The binder covers a mixed surface on an Asp23/Gls24 family envelope stress response protein from Mahella: a stretch of strand and loop near the N-terminus, and a neighbouring, largely greasy patch of helices.

Target sequence: MDIVNELGKIRIADEVIARIAGISASQCNGIVGMASKRATDGIVELLGMENVTKGIRVNNKEDQLTIDLYVVIKFGMSIEQTAQAVMDKVRHDMKELTGLEPTTVNVIVEGIEF

The starting design is a 79-residue minibinder: NNEPVKLTPKEKAFVEKIVKLAPFLVEVNGGEPVTIEAYMPKKHEERVAKALRQRGLEVEVEEEDGLAKLIITAKEPNQ

The predicted pose of the binder on its target:
């Protein structure tokens, strides 16, 4: 993944992009954390920050950057408002830190934590 | 040398982008050192590399495809 400006470019691994997105989402009010489903029984597992990228898919093809975030939301939070805040935060931080604007940011709610 | 390197506006913007990104990338990497690769026309190499080093970053210089390639190592700052 290359950040391009007038002087030159900065190369960043897609893993870094995924980590930025995961940290940004985790800072949003109402987000418990990133999530993955366990293959053996489909139980949703909360990911520690060391594994945050397992709950994130980054696809960068033909100048289209798509970020899919799999999250658990706190009980009592508006799912729609929380998801929108996550999308806004991820877009903002990604642009601020890297200069990249994601083409698509999707928030997939895997569960609600009581 | 503690004197700030004089940079063109484009060079300064590039250096500041890397300096801003570096501590965040270290945090993302669990506090472990991270490598950033930067590419620019060779005429900017010396000033940009010196400026980055003065900001506390380790910089190695290579050439790739006729461009200067800076291999920049960011580390967690000492407390």
């Amino acid at each position: 993944m290359d950040i391009v400006n007038e002087l030159g470019k900065i190369r960043i691994a897609d893993e870094v992009i995924a980590r930025i997105a995961g940290i940004s989402a985790s800072q949003c009010n109402g987000i418990v954390g990133m999530a993955s489903k366990r293959a053996t029984d489909g139980i949703v597992e909360l990911l520690g920050m060391e594994n945050v990228t397992k709950g994130i898919r980054v696809n960068n093809k033909e100048d289209q950057l798509t970020i899919d975030l799999y999250v658990v939301i706190k009980f009592g939070m508006s799912i729609e408002q929380t998801a929108q805040a996550v999308m806004d935060k991820v877009r903002h931080d990604m642009k601020e830190l890297t200069g990249l604007e994601p083409t698509t940011v999707n928030v997939i709610v895997e569960g609600i934590e009581f | 040398n503690n004197e700030p390197v004089k940079l063109t506006p484009k060079e300064k913007a590039f250096v500041e982008k890397i300096v801003k990104l570096a501590p965040f990338l270290v945090e993302v990497n669990g506090g472990e050192p991270v490598t950033i690769e930067a590419y620019m026309p060779k005429k900017h190499e010396e000033r940009v590399a010196k400026a980055l080093r003065q900001r506390g970053l380790e910089v190695e210089v290579e050439e790739e495809d006729g461009l200067a390639k800076l291999i920049i190592t960011a580390k967690e700052p000492n407390q």

Nothing here is measured in the lab; structures and outcomes alike come from computer prediction.

At the outset, the binder's first helix runs from the target's Glu6 and Leu7, across Ile10 and Ile12, to the helical patch around Val16, Ile20 and Leu97. The binder's first strand pairs with the target's strand at Lys9 and Arg11. Each round alters the parent sequence, meaning the best design so far, and is judged against it.

## Round 1: Glu37Val

Glu37Val is predicted to be deleterious. The binder's Glu37, in the first strand, makes a backbone hydrogen bond with the target's Arg11, and with valine the model cannot place the binder reliably. Valine could make the same backbone bond, so that contact doesn't explain the loss. The parent stays.

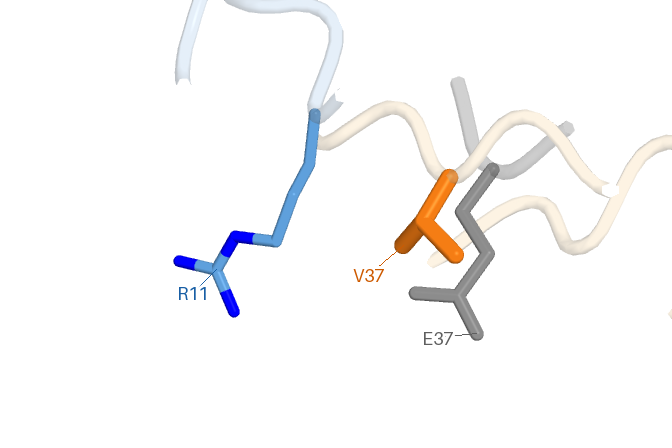
Glu37Val beside the target's Arg11, with the old side chain gray, the new one orange and target residues blue. These views use one predicted model apiece and draw its polar contacts as dashes; the text follows the consensus of the predictions, so the two can differ.

## Round 2: Phe14Leu

Phe14Leu comes out neutral in silico and is not kept. From the first helix, Phe14 spreads over the target's Asn5, Leu7, Gly8, Lys9 and Ile10. Leucine reaches only Leu7 and Ile10, and the binder's Phe24 slips off target Ile20. Covering those two hydrophobic side chains may be what matters most at position 14.

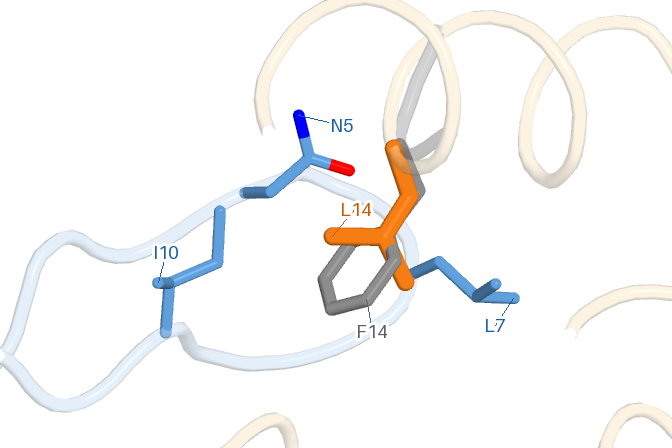
Phe14Leu with the target's Asn5, Leu7 and Ile10, the old binder laid onto the new pose.

## Round 3: Glu64Asp

With Glu64Asp, the modelled interaction is essentially unchanged. Glu64, in the binder's second strand, only grazes the target's Arg11, and the shorter aspartate makes no lasting contact. There seems little to lose here, and the parent stands.

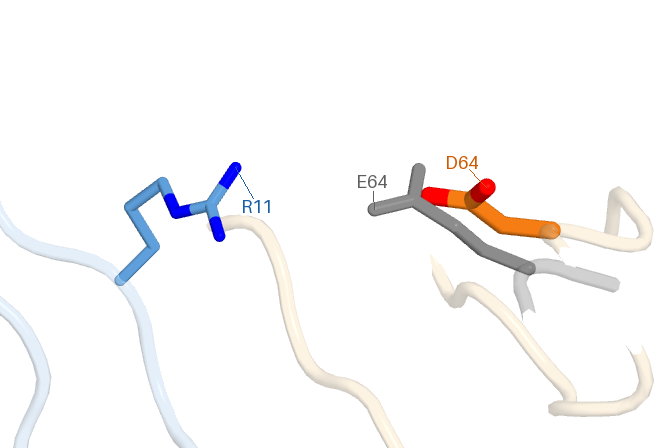
Glu64Asp near the target's Arg11.

## Round 4: Met40Phe

Met40Phe outperforms the parent in silico and is carried forward. Both residues lie against the target's Leu7 from the binder's first strand. Since the partner is the same, the gain probably comes from fit: a flat, rigid ring may seat the leucine better than a flexible methionine does.

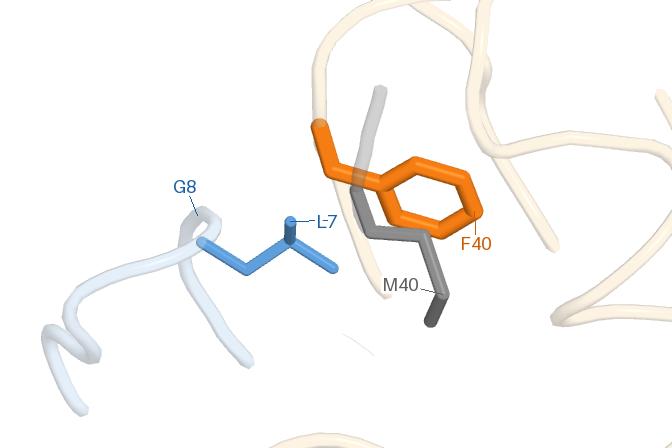
Met40Phe with the target's Leu7 and Gly8.

## Round 5: Thr35Glu

Thr35Glu is predicted to be neutral and is set aside. Neither residue at this first-strand position keeps any contact with the target, so the new charge apparently has nothing to act on.

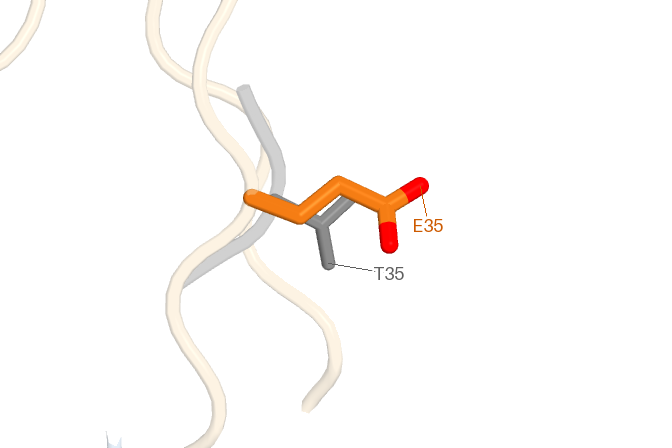
Thr35Glu, with no target residue close enough to be drawn.

## Round 6: His44Ile

His44Ile makes the design far less likely to bind, by the model, and is dropped. His44, in the second helix, joins the binder's Glu11, Phe14 and Phe40 around the target's Leu7. With isoleucine, no convincing complex emerges. Being greasier is evidently not enough, and the flat ring or its polar nitrogens may be needed.

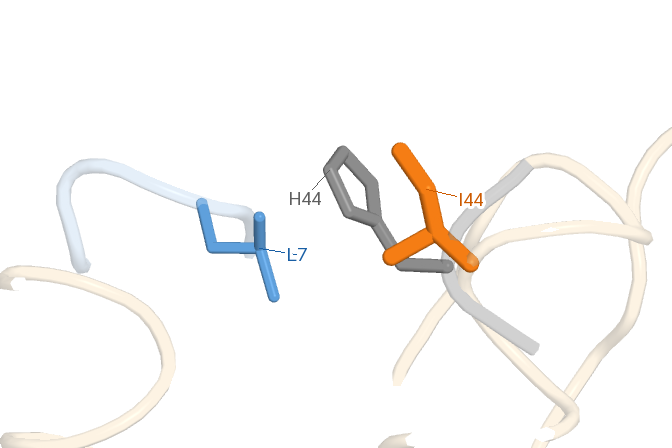
His44Ile by the target's Leu7, the variant laid onto the earlier design's pose.

## Round 7: Glu37Val

Glu37Val, now on the parent carrying Phe40, has no appreciable predicted effect and is not adopted. Valine preserves the backbone bond to the target's Arg11, while the binder's Val28 loses touch with target Ile23. Set against round 1, this suggests that a better-seated Leu7 lets the interface absorb a swap it could not before.

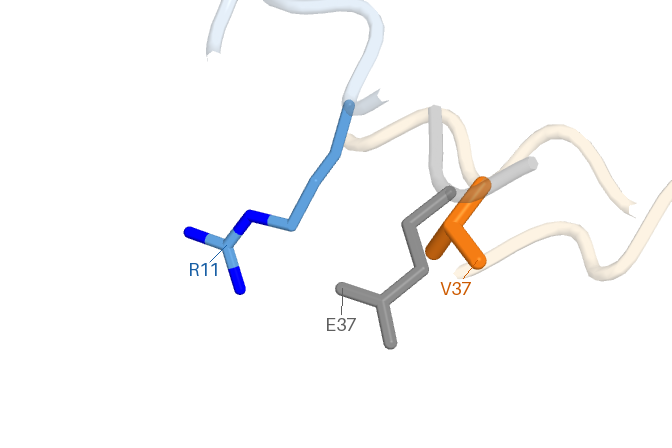
Glu37Val next to the target's Arg11.

## Round 8: Phe14Leu + Leu21Glu

Under Phe14Leu + Leu21Glu, the modelled interaction gets much weaker, and the pair is discarded. In the parent, Phe14 covers the target from Asn5 to Ile10, and Leu21, further along the first helix, brushes target Ile3 and Leu97. The variant has no dependable placement. A charge facing those hydrophobic residues is the natural suspect, but Phe14Leu was tolerated alone only on an earlier parent, so the blame is uncertain.

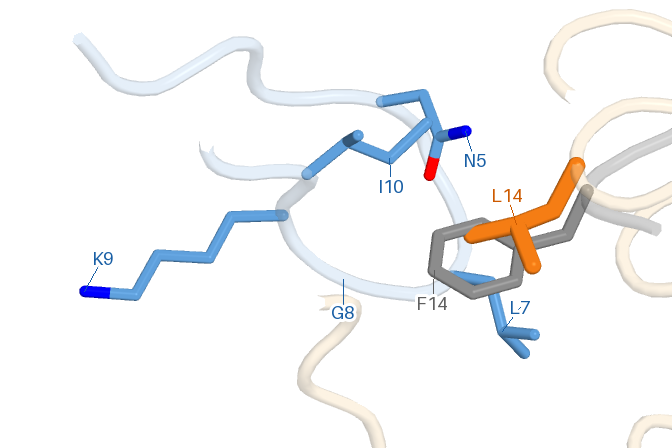
Phe14Leu with the target's Asn5, Leu7, Gly8, Lys9 and Ile10.

## Round 9: Lys10Gln + Phe14Asn

Lys10Gln + Phe14Asn is expected to hurt badly, so the parent is retained. The model no longer docks the binder with any confidence. Glutamine cannot form the salt bridge that the binder's Lys10 makes with the target's Glu6, and small, polar asparagine is a poor cover for target Leu7 and Ile10. Either loss, or both, could be responsible.

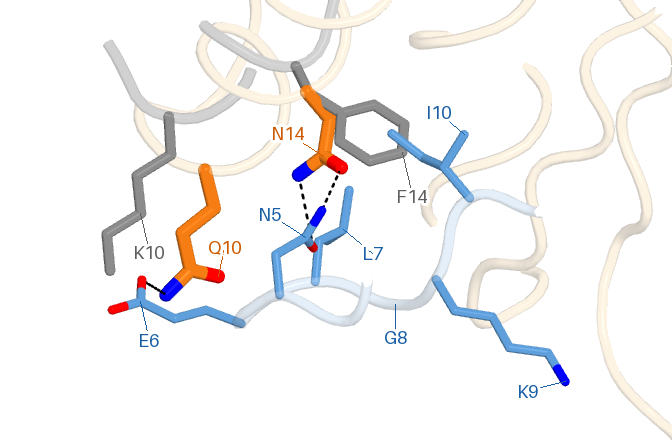
Lys10Gln + Phe14Asn along the target's stretch from Asn5 to Ile10.

## Round 10: Ala38Trp

Ala38Trp underperforms by a wide margin in silico and is rejected. Ala38 sits between the two binder residues that pair with the target's strand, lightly touching target Lys9 and Ile10. Tryptophan leaves the binder without a credible position, most likely because its bulk keeps the strands apart.

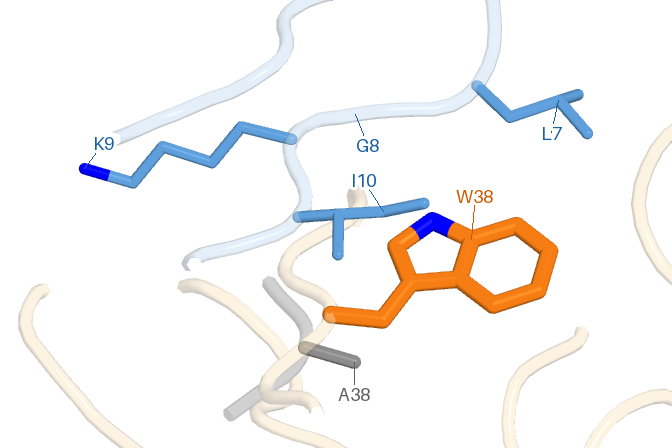
Ala38Trp with the target's Leu7, Gly8, Lys9 and Ile10.

## Round 11: Tyr39Phe + Pro41Asp

Tyr39Phe + Pro41Asp is about as likely to bind as the parent, by the model, and is not taken up. Phenylalanine keeps the backbone bond to the target's Lys9 and still rests on Lys9 and Arg11, but loses tyrosine's hydrogen bond to Arg11. The binder's Glu37 gains a salt bridge to that arginine, which might compensate. In the following loop, aspartate skims target Leu7 just as proline does.

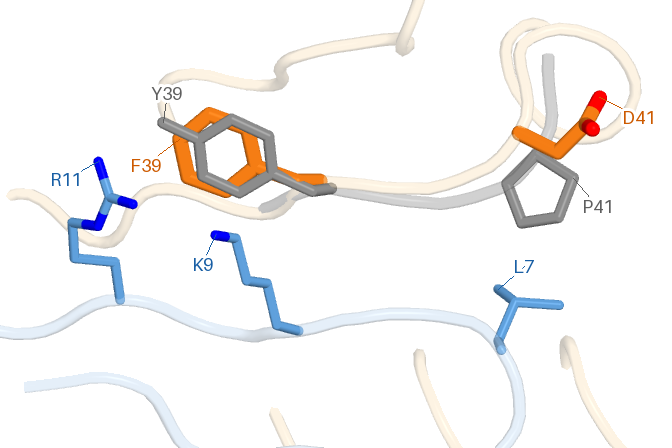
Tyr39Phe + Pro41Asp with the target's Leu7, Lys9 and Arg11.

## Round 12: Val28Ile

Val28Ile leaves the modelled interaction much as it is, and valine stays. Late in the first helix, Val28 leans on the target's Arg19 and Ile23, and isoleucine also reaches Val16. There is room for the extra carbon, but no apparent reward for it.

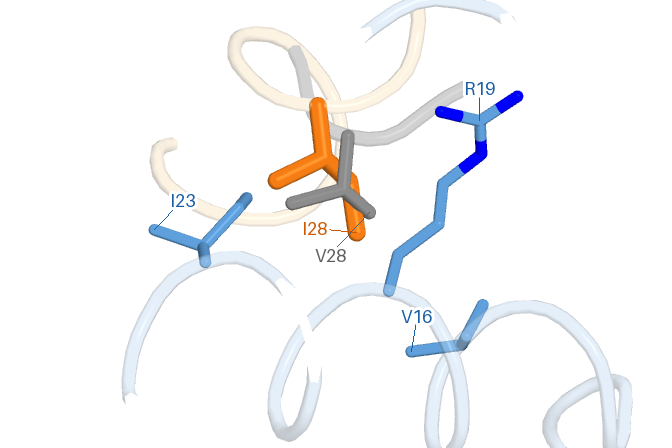
Val28Ile with the target's Val16, Arg19 and Ile23.

## Round 13: Phe40Tyr

Phe40Tyr is predicted to be strongly deleterious and is not kept. Where phenylalanine sits against the target's Leu7, tyrosine yields no trustworthy complex. As methionine also docks here, the site seems to call for a nonpolar side chain, perhaps lacking either space or a partner for the hydroxyl.

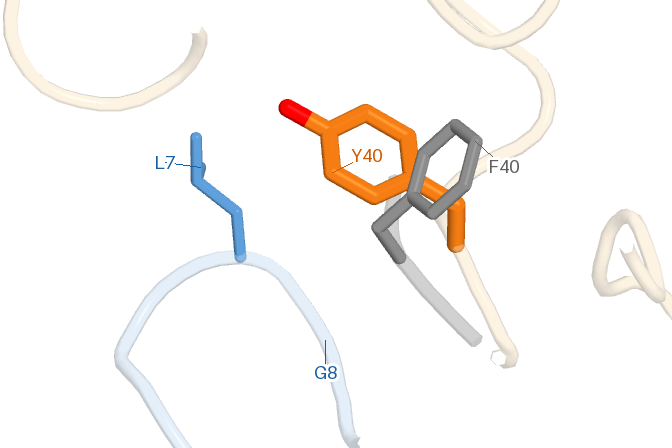
Phe40Tyr with the target's Leu7 and Gly8.

## Round 14: Phe24Asn

With Phe24Asn, the modelled interaction gets much stronger, and this becomes the parent sequence. Phe24, in the first helix, touches the target's Ile20 and Leu97, whereas asparagine touches only Leu97. The binder's Leu21 and Leu25 now both settle onto target Ile12, though Tyr39 stops leaning on target Lys9. The ring may have been propping the helix away from the surface, despite its attractive hydrophobic contacts.

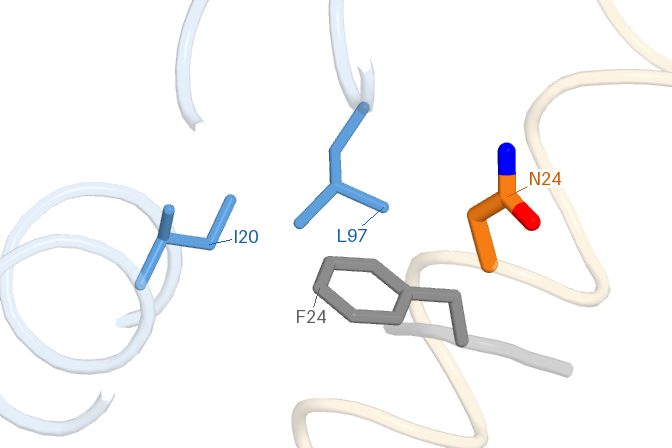
Phe24Asn with the target's Ile20 and Leu97.

## Round 15: Asn29Gln + Pro41Glu

Asn29Gln + Pro41Glu is predicted to be beneficial, and both swaps pass into the parent. Neither makes much contact: Gln29, in the first helix, grazes the target's Val16 as well as the Arg19 that asparagine brushed, and Glu41 gives up proline's faint touch on target Leu7. Elsewhere, Asn24 gains a hydrogen bond to the backbone of target Leu97, and the binder's Ile36 meets target Ile12 as Leu21 leaves it. The benefit looks like a small reseating, which cannot be assigned to either swap.

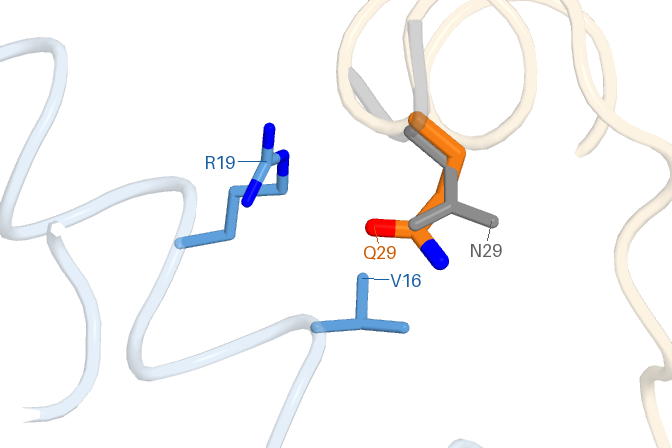
Asn29Gln with the target's Val16 and Arg19.

## Round 16: Glu37Ile + Tyr39Phe

Glu37Ile + Tyr39Phe performs on a par with the parent in silico and goes no further. Both backbone bonds to the target's strand survive, and the ring still lies on target Arg11. The tyrosine's hydrogen bond to that arginine disappears, as does the touch of the binder's Lys17 on target Ile3. The backbone pairing may be enough to hold this combination.

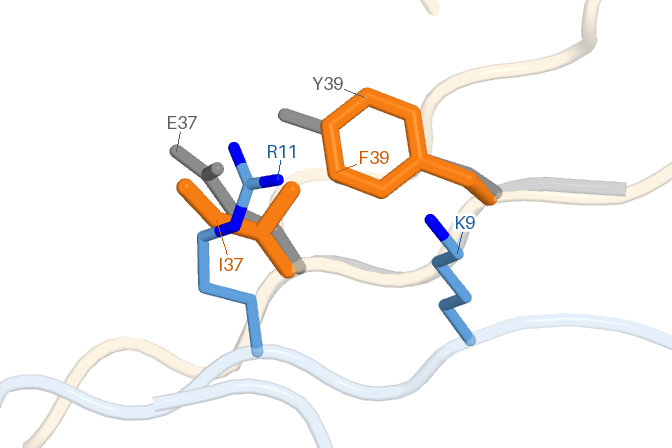
Glu37Ile + Tyr39Phe with the target's Lys9 and Arg11.

## Round 17: Tyr39Phe

Tyr39Phe alone is expected to hurt a great deal, and tyrosine stays. The hydrogen bond to the target's Arg11 goes, although the backbone bond holds, the ring gains contact with target Lys9, and Glu37 forms a salt bridge to Arg11. The missing hydroxyl cannot be the whole story, since rounds 11 and 16 tolerate its loss. Its value seems to depend on the surrounding sequence, in a way these contacts don't explain.

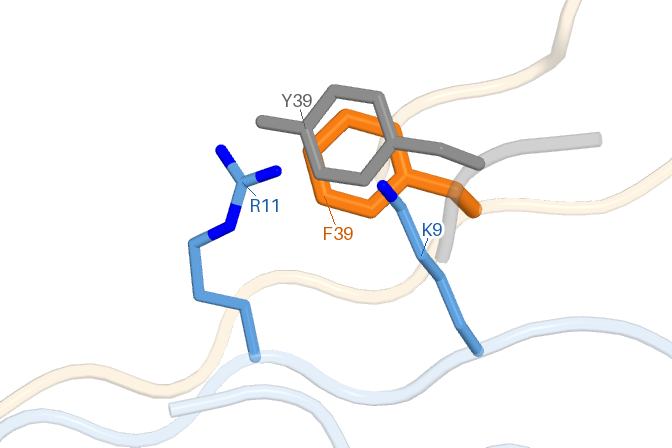
Tyr39Phe with the target's Lys9 and Arg11.

## Round 18: Gln29Val

After Gln29Val the design is far less likely to bind, by the model, and the swap is abandoned. Valine presses on the target's Arg19, which glutamine only brushes, and the binder's Val28 and Val34 pick up target Leu97 and Val16, respectively. But Asn24 loses Leu97 entirely, hydrogen bond included, and Leu21 comes off target Thr98. A branched residue with modest helix propensity may shift this end of the helix out of place.

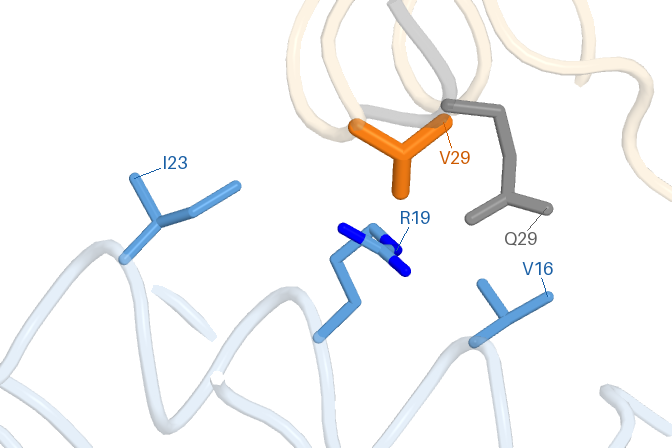
Gln29Val with the target's Val16, Arg19 and Ile23.

## Round 19: Lys17Trp

Lys17Trp underperforms heavily in silico, leaving the parent in place. Lys17, in the first helix, lies on the target's Ile3 and Ile10. Tryptophan keeps both, adds Asn5 and hydrogen-bonds to the backbone of target Thr98, and further contacts appear elsewhere. Yet the binder's Phe14 withdraws from target Gly8 and Lys9. Phe14Leu sheds those contacts harmlessly on the starting design, so here their loss may only signal a wider disturbance by the bulky indole.

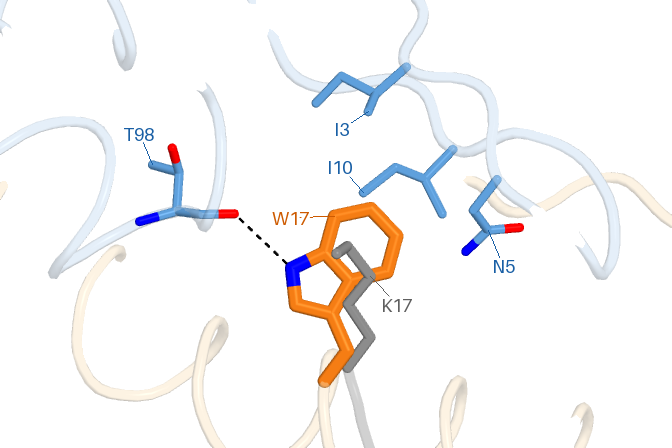
Lys17Trp with the target's Ile3, Asn5, Ile10 and Thr98.

## What this target wants

The best design carries Phe24Asn + Asn29Gln + Met40Phe + Pro41Glu. It is confidently placed and predicted to be far more likely to bind than the starting design.

Final sequence: NNEPVKLTPKEKAFVEKIVKLAPNLVEVQGGEPVTIEAYFEKKHEERVAKALRQRGLEVEVEEEDGLAKLIITAKEPNQ

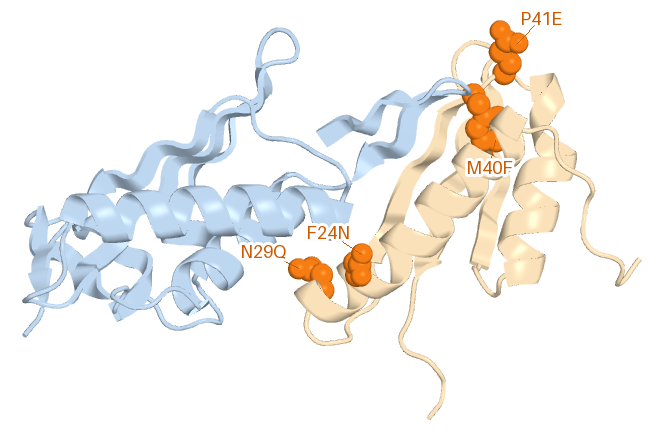
The final complex, target pale blue and binder pale orange, with side chains that differ from the start as orange spheres.

The predictions favor a close-fitting cradle for the target's Leu7, made from the binder's Glu11, Phe14, Phe40 and His44, with Lys10 alongside target Glu6. Position 40 does best with phenylalanine and position 44 with histidine, while position 14 appears to need a sizeable hydrophobic residue.

They also favor intact strand pairing, from binder positions 37 and 39 to the target's Arg11 and Lys9, with a small residue at 38. The side chain at 37 is negotiable in some backgrounds, and tyrosine is the safer choice at 39.

Along the first helix, the model prefers moderate bulk. The binder's Lys17 and Ile18 cover target Ile10, Leu21 meets Thr98, Leu25 joins the strand's Ile36 on Ile12, and Val28 rests on Arg19 and Ile20. Position 24 does best with a small polar residue that can bond to the backbone of target Leu97, and position 29 suits a polar amide.

The predictions argue against large rings at 17, 24 and 38, tyrosine at 40, isoleucine at 44 and valine at 29, and less certainly against asparagine at 14 or a negative charge at 21. On this surface, added contacts can come at the expense of the overall fit.